The target is an ABC-type dipeptide transporter from Pseudomonadota.

Target sequence: MTTMPILDIQNLTIAFQQNGQQRVVVENLSLSIAKGETLALVGESGSGKSVTALSVLRLLPSPPVVYTSGDILFNGESLLNADEKILRQHRGNSISMIFQEPMVSLNPLHQIEKQLSEVLIIHRGMRKEAARGEILDVLDRVGLRDAQKRLNAYPHQLSGGERQRVMIAMAILTKPSLLIADEPTTALDVSVQAQILTLLKELKQEMNMSLLFITHNLNIVRKLADNVAVMCQGKCVEQNQRDRLFNQPQHPYTQKLLDSEPSGRAIPLAESSGNLLEIKI

Starting minibinder: MDEFIEYYKDEIKEFLEELLNGEEEKVYEYFSYYKIIMFFLLLKELYGFTINPDSIREVLEKL

Computed backbone of the complex, before any changes:
């Protein structure tokens, strides 16, 4: 028996069109994510990573964007052909996003509880009292100390790591099937990055959540991804299981990316310790 | 990708100027949540943008 992928991008072409001129920004892209899998999407600036991520939720304005071919399926249902009402029911509910900068998600003018409760009220129809209990449980799960005391805080009253944890809490309140993570640790110091990566890995396992992870950081890819897709100039030039991609890169562009990794040496694997690698410059 | 920036150039300038001037309330009033996400992701991918005054000024100079 074959299981249906949770996300299935099929021969997707995305173009920018203005004044009769068309420029392709994503070309013939095919990617899939199985339930509970993490796909890392990697590449340099302008490779089409962000356009691909925005296209999943149809967040690119049309015009000027046109989808000239292909489709995006979520649990077998087309997102590109869905009406706007259906698509809005996915956004922040079954498909959530987290970002490098938590202030993209967190409104600075509202207290933490207000923003988190609105998610539950809108998508679950919850009463305020029931929402508070759920919020406290999730804030505790993401490791926010003194969560009850933080409910009345504004985002600027939180540390960077606390804001990151609140953003993650907001994204997982609805128990999404797919989380799209755009470089969610890059702005953090090293010790906080490690804690957030550990948290994301634990949450993914507990919720059987799938992850689309967009990053330039190959060290994070080594630690978190099951599969890797390499994008160059709007095309996926290579994709493979994580270990095969790092040990046996096939495409010259992939080889170049791996060779330019800012690490001075690889950390040796212990024979029985698993396959996590850390590359240092 | 540069076509997105040029298409939205005036809105991106307004977005960045309001952030730089500390007018965050106007940003969340004038721009939908998903447009803010789009601007952030595109500016980050193209310019390495972060939400701080120095990064904002650097991107404004390139526009």
């Amino acid at each position: 028996m074959t299981t249906m992928p949770i996300l299935d991008i099929q021969n997707l072409t995305i173009a920018f069109q203005q004044n009769g001129q068309q420029r392709v920004v994503v070309e013939n892209l095919s990617l899939s994510i199985a339930k509970g899998e993490t796909l890392a999407l990697v590449g340099e600036s302008g490779s089409g990573k962000s356009v691909t991520a925005l296209s999943v939720l149809r967040l690119l304005p049309s015009p000027p964007v046109v989808y000239t071919s292909g489709d995006i399926l979520f649990n077998g249902e087309s997102l590109l052909n869905a009406d706007e009402k259906i698509l809005r029911q996915h956004r922040g509910n079954s498909i959530s996003m987290i970002f490098q900068e938590p202030m993209v998600s967190l409104n600075p003018l509202h207290q933490i509880e207000k923003q988190l409760s609105e998610v539950l009220i809108i998508h679950r129809g919850m009463r305020k009292e029931a929402a508070r209990g759920e919020i406290l449980d999730v804030l505790d799960r993401v490791g926010l100390r003194d969560a009850q005391k933080r409910l009345n805080a504004y985002p600027h009253q939180l540390s960077g790591g606390e804001r990151q944890r609140v953003m993650i809490a907001m994204a997982i309140l609805t128990k999404p099937s797919l989380l799209i993570a755009d470089e969610p640790t890059t702005a953090l110091d090293v010790s906080v990055q490690a804690q957030i990566l550990t948290l994301l890995k634990e949450l993914k396992q507990e919720m059987n959540m799938s992850l689309l992870f967009i990053t330039h950081n190959l060290n994070i890819v080594r630690k978190l991804a099951d599969n890797v897709a390499v994008m160059c100039q709007g095309k996926c030039v290579e994709q493979n299981q994580r270990d095969r991609l790092f040990n046996q890169p096939q495409h010259p562009y992939t080889q170049k990316l791996l060779d330019s990794e800012p690490s001075g040496r690889a950390i040796p694997l212990a024979e029985s310790s698993g396959n996590l690698l850390e590359i240092k410059i | 990708m540069d076509e997105f920036i040029e298409y939205y150039k005036d809105e991106i300038k307004e977005f960045l100027e309001e952030l730089l001037n500390g007018e965050e309330e106007k940003v969340y009033e004038y721009f939908s949540y998903y447009k803010i996400i789009m601007f952030f992701l595109l500016l980050k991918e193209l310019y390495g943008f972060t939400i701080n005054p120095d990064s904002i000024r650097e991107v404004l100079e390139k526009l």

The structures and effects described here are predictions from a model, and none has been checked by experiment.

The first step changes binder glutamate 3 to asparagine and leucine 41 to arginine. Glu3 lies against target Phe16 and forms a salt bridge with Arg23, while Leu41 contacts target Leu54, Phe99 and Asp182. Predicted affinity decreases, and the starting design remains the baseline. The variant cannot be placed reliably on the target. Burying a charge beside nonpolar residues may be costly, but the two effects cannot be separated.

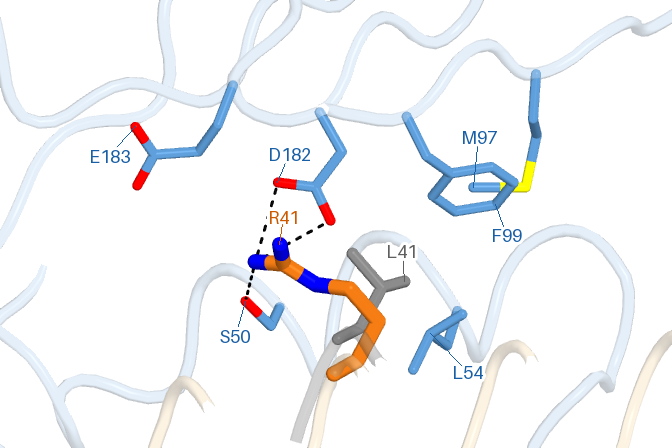
Leucine 41 to arginine, with the old side chain gray, the new one orange and target residues, including Leu54, Phe99 and Asp182, blue. Throughout, dashed lines are the polar contacts of just the one model drawn; the text goes by what most predictions agree on, which may be fewer bonds.

Next comes binder glutamate 45 to tyrosine. The glutamate pairs with target Lys49 and hydrogen-bonds to the backbone of Gly46, Ser47 and Ser50. The result is a predicted loss. No dependable binding geometry emerges, probably because a bulky, neutral ring cannot replace a carboxylate in a site arranged for an anion.

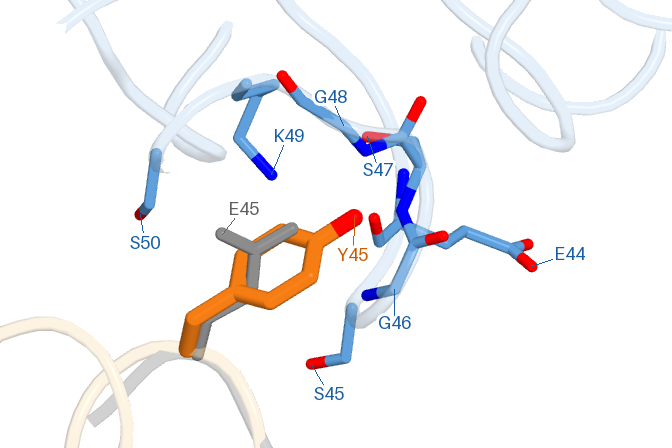
Glutamate 45 to tyrosine, overlaid on the earlier pose beside target Gly46, Lys49 and Ser50.

Changing binder lysine 44 to tyrosine replaces a residue that forms salt bridges with target Asp182 and Glu183. The modelled interaction gets weaker. The variant's placement is uncertain, but these neighboring acids presumably favor a positive partner.

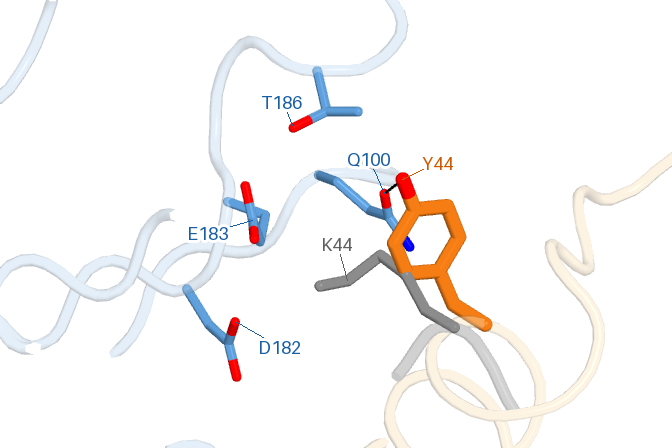
Lysine 44 to tyrosine, near target Gln100, Asp182 and Glu183.

Binder tyrosine 34 to aspartate removes a ring that rests on target Leu59 and Arg91. The substitution is predicted to be tolerated, but is not kept. Asp34 touches Leu59 and forms no salt bridge with Arg91, so the ring's contact with the arginine appears dispensable.

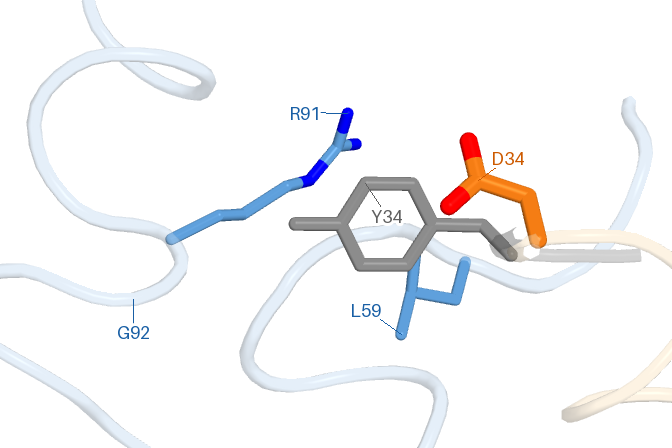
Tyrosine 34 to aspartate, beside target Leu59 and Arg91.

The following step converts binder phenylalanine 40 to tyrosine, at a position facing target Gln100, Glu101 and Val104. Predicted affinity increases, and this variant becomes the baseline. Tyr40 contacts target Phe99, Glu101 and Val104. Elsewhere, binder Tyr28 gains a hydrogen bond to the backbone of target Val104, and binder Ile37 and Met38 reach target Met97 and Leu54, respectively. A ring with a polar tip may suit this mixed surface and help its helix settle.

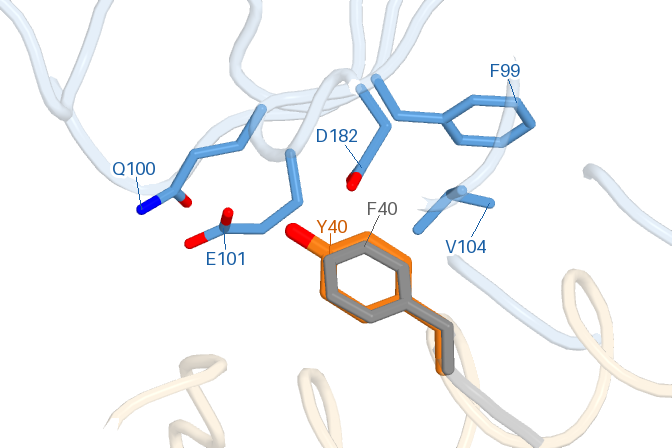
Phenylalanine 40 to tyrosine, among target Phe99, Glu101 and Val104.

Binder glutamate 3 to isoleucine alters the first-helix residue that touches target Phe16 and pairs with Arg23. Predicted affinity is about the same, and the baseline stands. Ile3 touches both partners without the salt bridge, while some contacts with target Met103 and Val104 lapse elsewhere. Nonpolar contact may serve as well as charge pairing here.

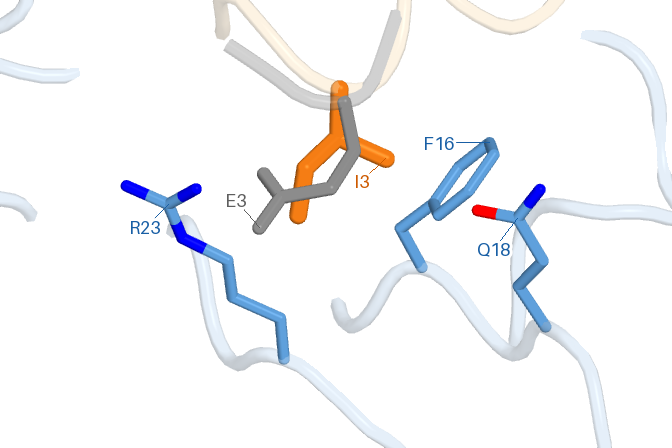
Glutamate 3 to isoleucine, beside target Phe16 and Arg23.

In the binder's second helix, tyrosine 28 to phenylalanine removes a hydroxyl. The tyrosine hydrogen-bonds to the target backbone at Met103, Val104 and Leu106, and lies against Met103, Asn107 and Pro108. The modelled interaction holds steady, and tyrosine stays. Phe28 covers much the same surface without those bonds, which perhaps only repay the cost of stripping water from the hydroxyl.

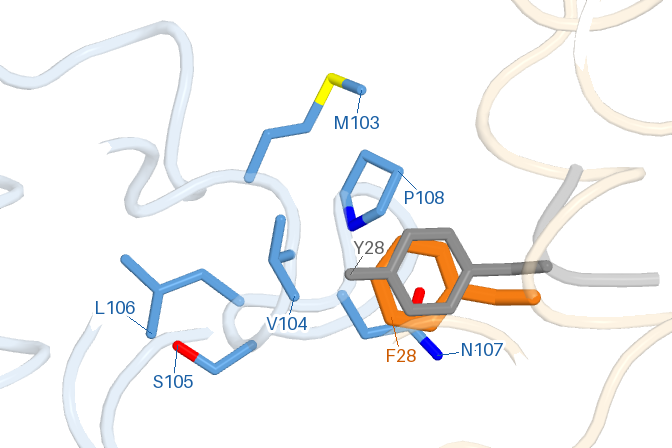
Tyrosine 28 to phenylalanine, along target Met103 through Pro108.

Binder glutamate 3 to isoleucine now returns together with isoleucine 51 to phenylalanine. Glu3 meets target Phe16 and Arg23, and Ile51, in a binder loop, meets target Glu101 and Met103. The pair brings a predicted gain, and both are carried forward. Ile3 keeps its neighbors, Phe51 adds target Val104, and nearby binder contacts shift from target Met103 toward Val104 and Pro108. Since Ile3 alone is neutral, the likely source is Phe51, whose ring can cover more of this nonpolar patch.

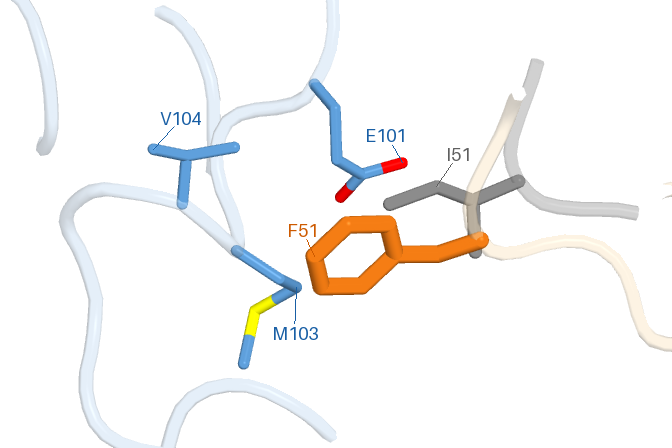
Isoleucine 51 to phenylalanine, against target Glu101, Met103 and Val104.

Binder phenylalanine 4 to serine shrinks a side chain that leans on target Phe16. This is predicted to be damaging, and is dropped. Ser4 still reaches Phe16, but binder Ile36 loses target Val104 and binder Phe51 loses target Met103. A small polar group probably cannot supply the hydrophobic packing that steadies the binder.

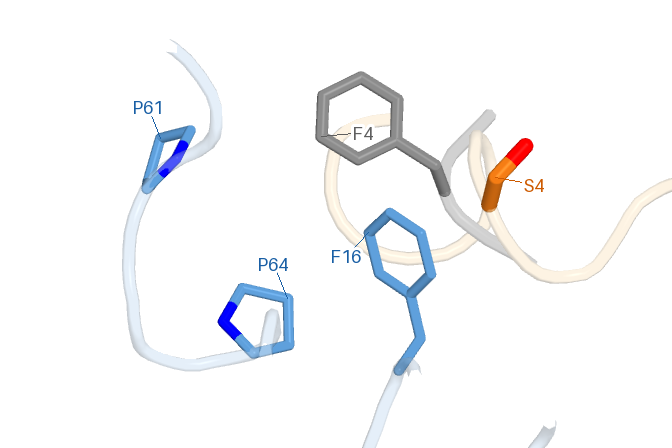
Phenylalanine 4 to serine, near target Phe16, Pro61 and Pro64.

Another step takes binder leucine 41 to methionine. The leucine contacts target Leu54, Phe99 and Asp182, and its backbone hydrogen-bonds to Ser50. The modelled interaction gets stronger, so Met41 joins the baseline. It retains the side-chain contacts, touches Ser50 without the hydrogen bond and extends to target Met97. A longer, flexible side chain that remains uncharged seems to fill the pocket better.

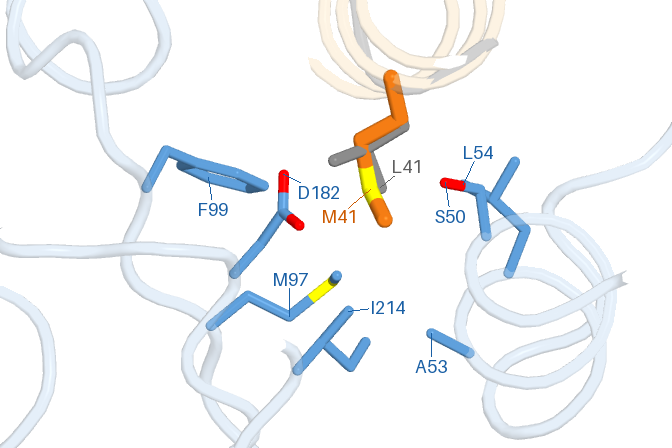
Leucine 41 to methionine, among target Leu54, Met97 and Phe99.

Binder aspartate 2 to lysine is then combined with isoleucine 3 to glutamate. Asp2 forms a salt bridge with target Arg23, and Ile3 touches target Phe16 and Arg23. There is little change in predicted affinity, and neither is retained. Lys2 finds no lasting partner, Glu3 pairs with Arg23 but leaves Phe16, and binder Tyr33 loses a hydrogen bond to target Ser105. One salt bridge may simply replace the other.

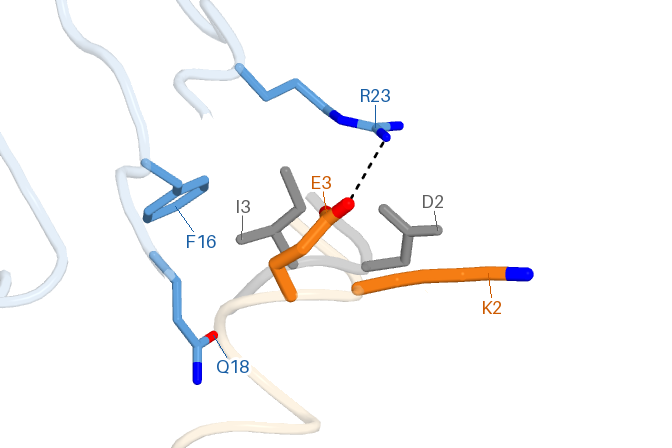
Aspartate 2 to lysine and isoleucine 3 to glutamate, near target Phe16 and Arg23.

Binder tyrosine 8 to phenylalanine modifies a ring lying on target Pro61 and Pro64. The change is predicted to be neutral, leaving the baseline as it is. Phe8 keeps only Pro61, and binder Asp2 and Glu29 lose target Arg23 and Leu109, respectively. Neither the hydroxyl nor these contacts seem to contribute much.

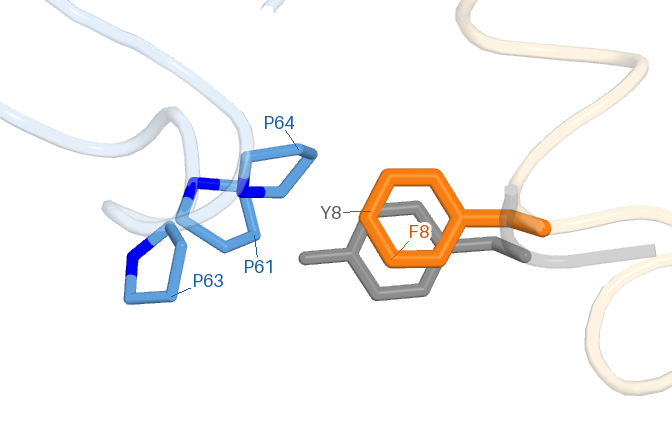
Tyrosine 8 to phenylalanine, beside target Pro61 and Pro64.

With binder isoleucine 3 to methionine, the contact with target Phe16 and Arg23 is varied again. Predicted affinity stays level, and Ile3 remains. Met3 touches only Arg23, suggesting that this position need not reach Phe16.

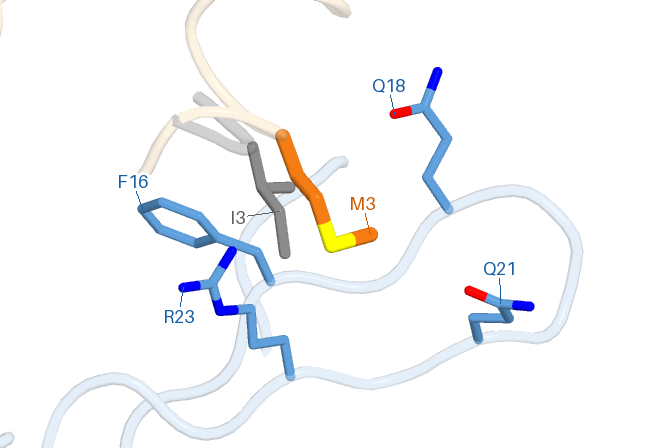
Isoleucine 3 to methionine, near target Phe16, Gln18 and Arg23.

Binder leucine 46 to isoleucine reshapes a residue that only grazes target Ser45. The substitution is predicted to be advantageous and is adopted. Ile46 brushes target Ser45 and Gly46, while binder Met1, Asp2 and Glu29 lose contacts. These changes do not explain the gain.

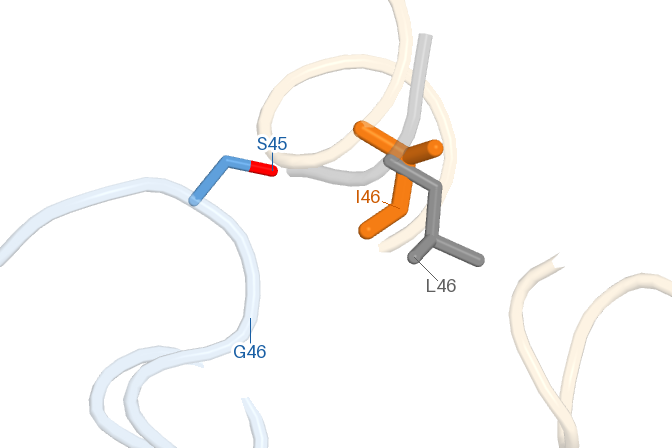
Leucine 46 to isoleucine, beside target Ser45 and Gly46.

Binder glutamate 45 to aspartate shortens the acid that pairs with target Lys49 and hydrogen-bonds to Ser45, Gly46 and Ser50. A predicted gain follows, and Asp45 enters the baseline. It preserves the salt bridge and the bonds to target Ser45 and Gly46, but merely touches Ser50. Given the result with tyrosine, the charge appears important, and a shorter chain may deliver it with less loss of flexibility.

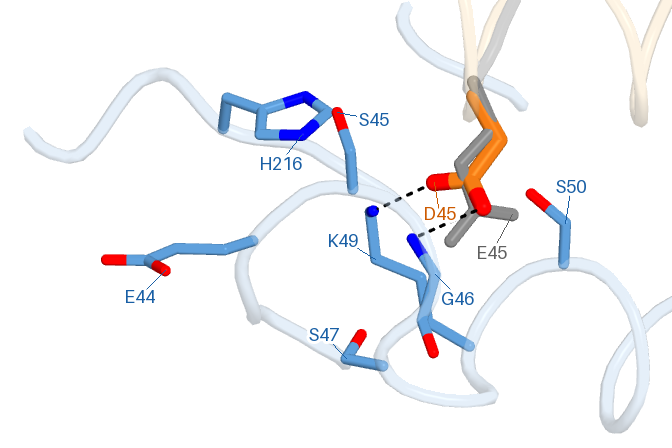
Glutamate 45 to aspartate, among target Ser45, Gly46, Lys49 and Ser50.

Binder tyrosine 7 to methionine replaces a ring that spans target Phe16, Gln18 and Pro64. Predicted affinity decreases sharply, and the tyrosine is kept. Met7 holds only Pro64. Although binder Met1 and Ile3 gain contacts, binder Phe4 loses target Val25 and Val65, and binder Lys44 loses target Gln100. The broad ring probably helps seat the whole first helix.

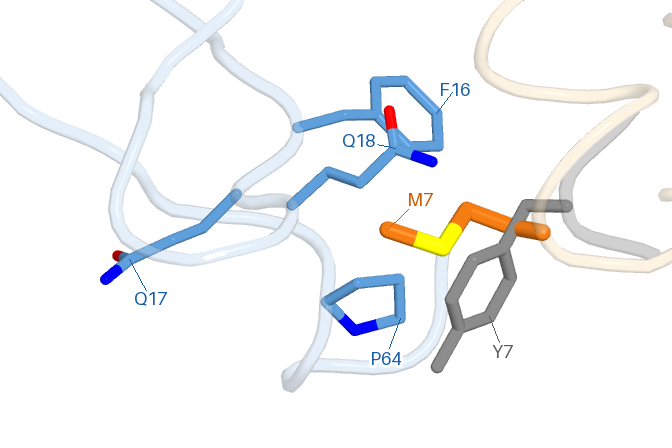
Tyrosine 7 to methionine, near target Phe16, Gln18 and Pro64.

The best design carries Ile3, Tyr40, Met41, Asp45, Ile46 and Phe51. It shows a large predicted gain over the start, and its interface is modelled with confidence.

Final sequence: MDIFIEYYKDEIKEFLEELLNGEEEKVYEYFSYYKIIMFYMLLKDIYGFTFNPDSIREVLEKL

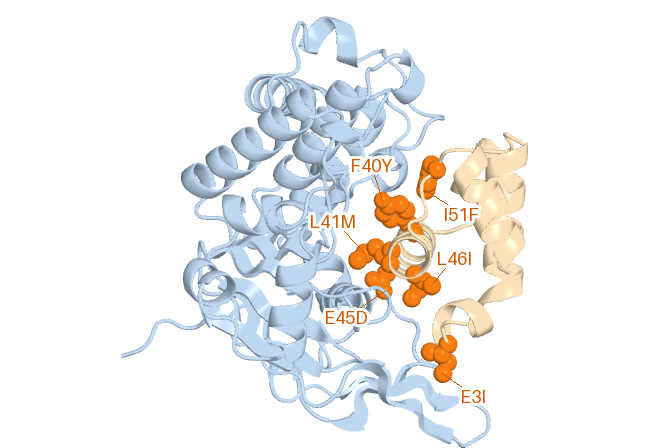
The final complex, with the target pale blue, the binder pale orange and the substituted side chains as orange spheres.

Against this target, the predictions favor a binder whose third helix combines matched charges with close packing. Binder position 45 calls for an acid, preferably aspartate, facing target Lys49 and the adjoining backbone, and position 44 for lysine facing target Asp182 and Glu183. Methionine at 41 suits the target pocket of Leu54, Met97 and Phe99, while tyrosine at 40 and probably phenylalanine at 51 suit the surface around target Glu101 and Val104. Isoleucine is preferred to leucine at 46, for unclear reasons.

In the binder's first helix, the predictions favor aromatic rings at 4 and 7 around target Phe16. Binder positions 3, 8, 28 and 34 accept the single substitutions tried. The changes to avoid are trading the charge at 44 or 45 for a neutral ring, removing the ring at 4 or 7 and, less certainly, burying a positive charge at 41.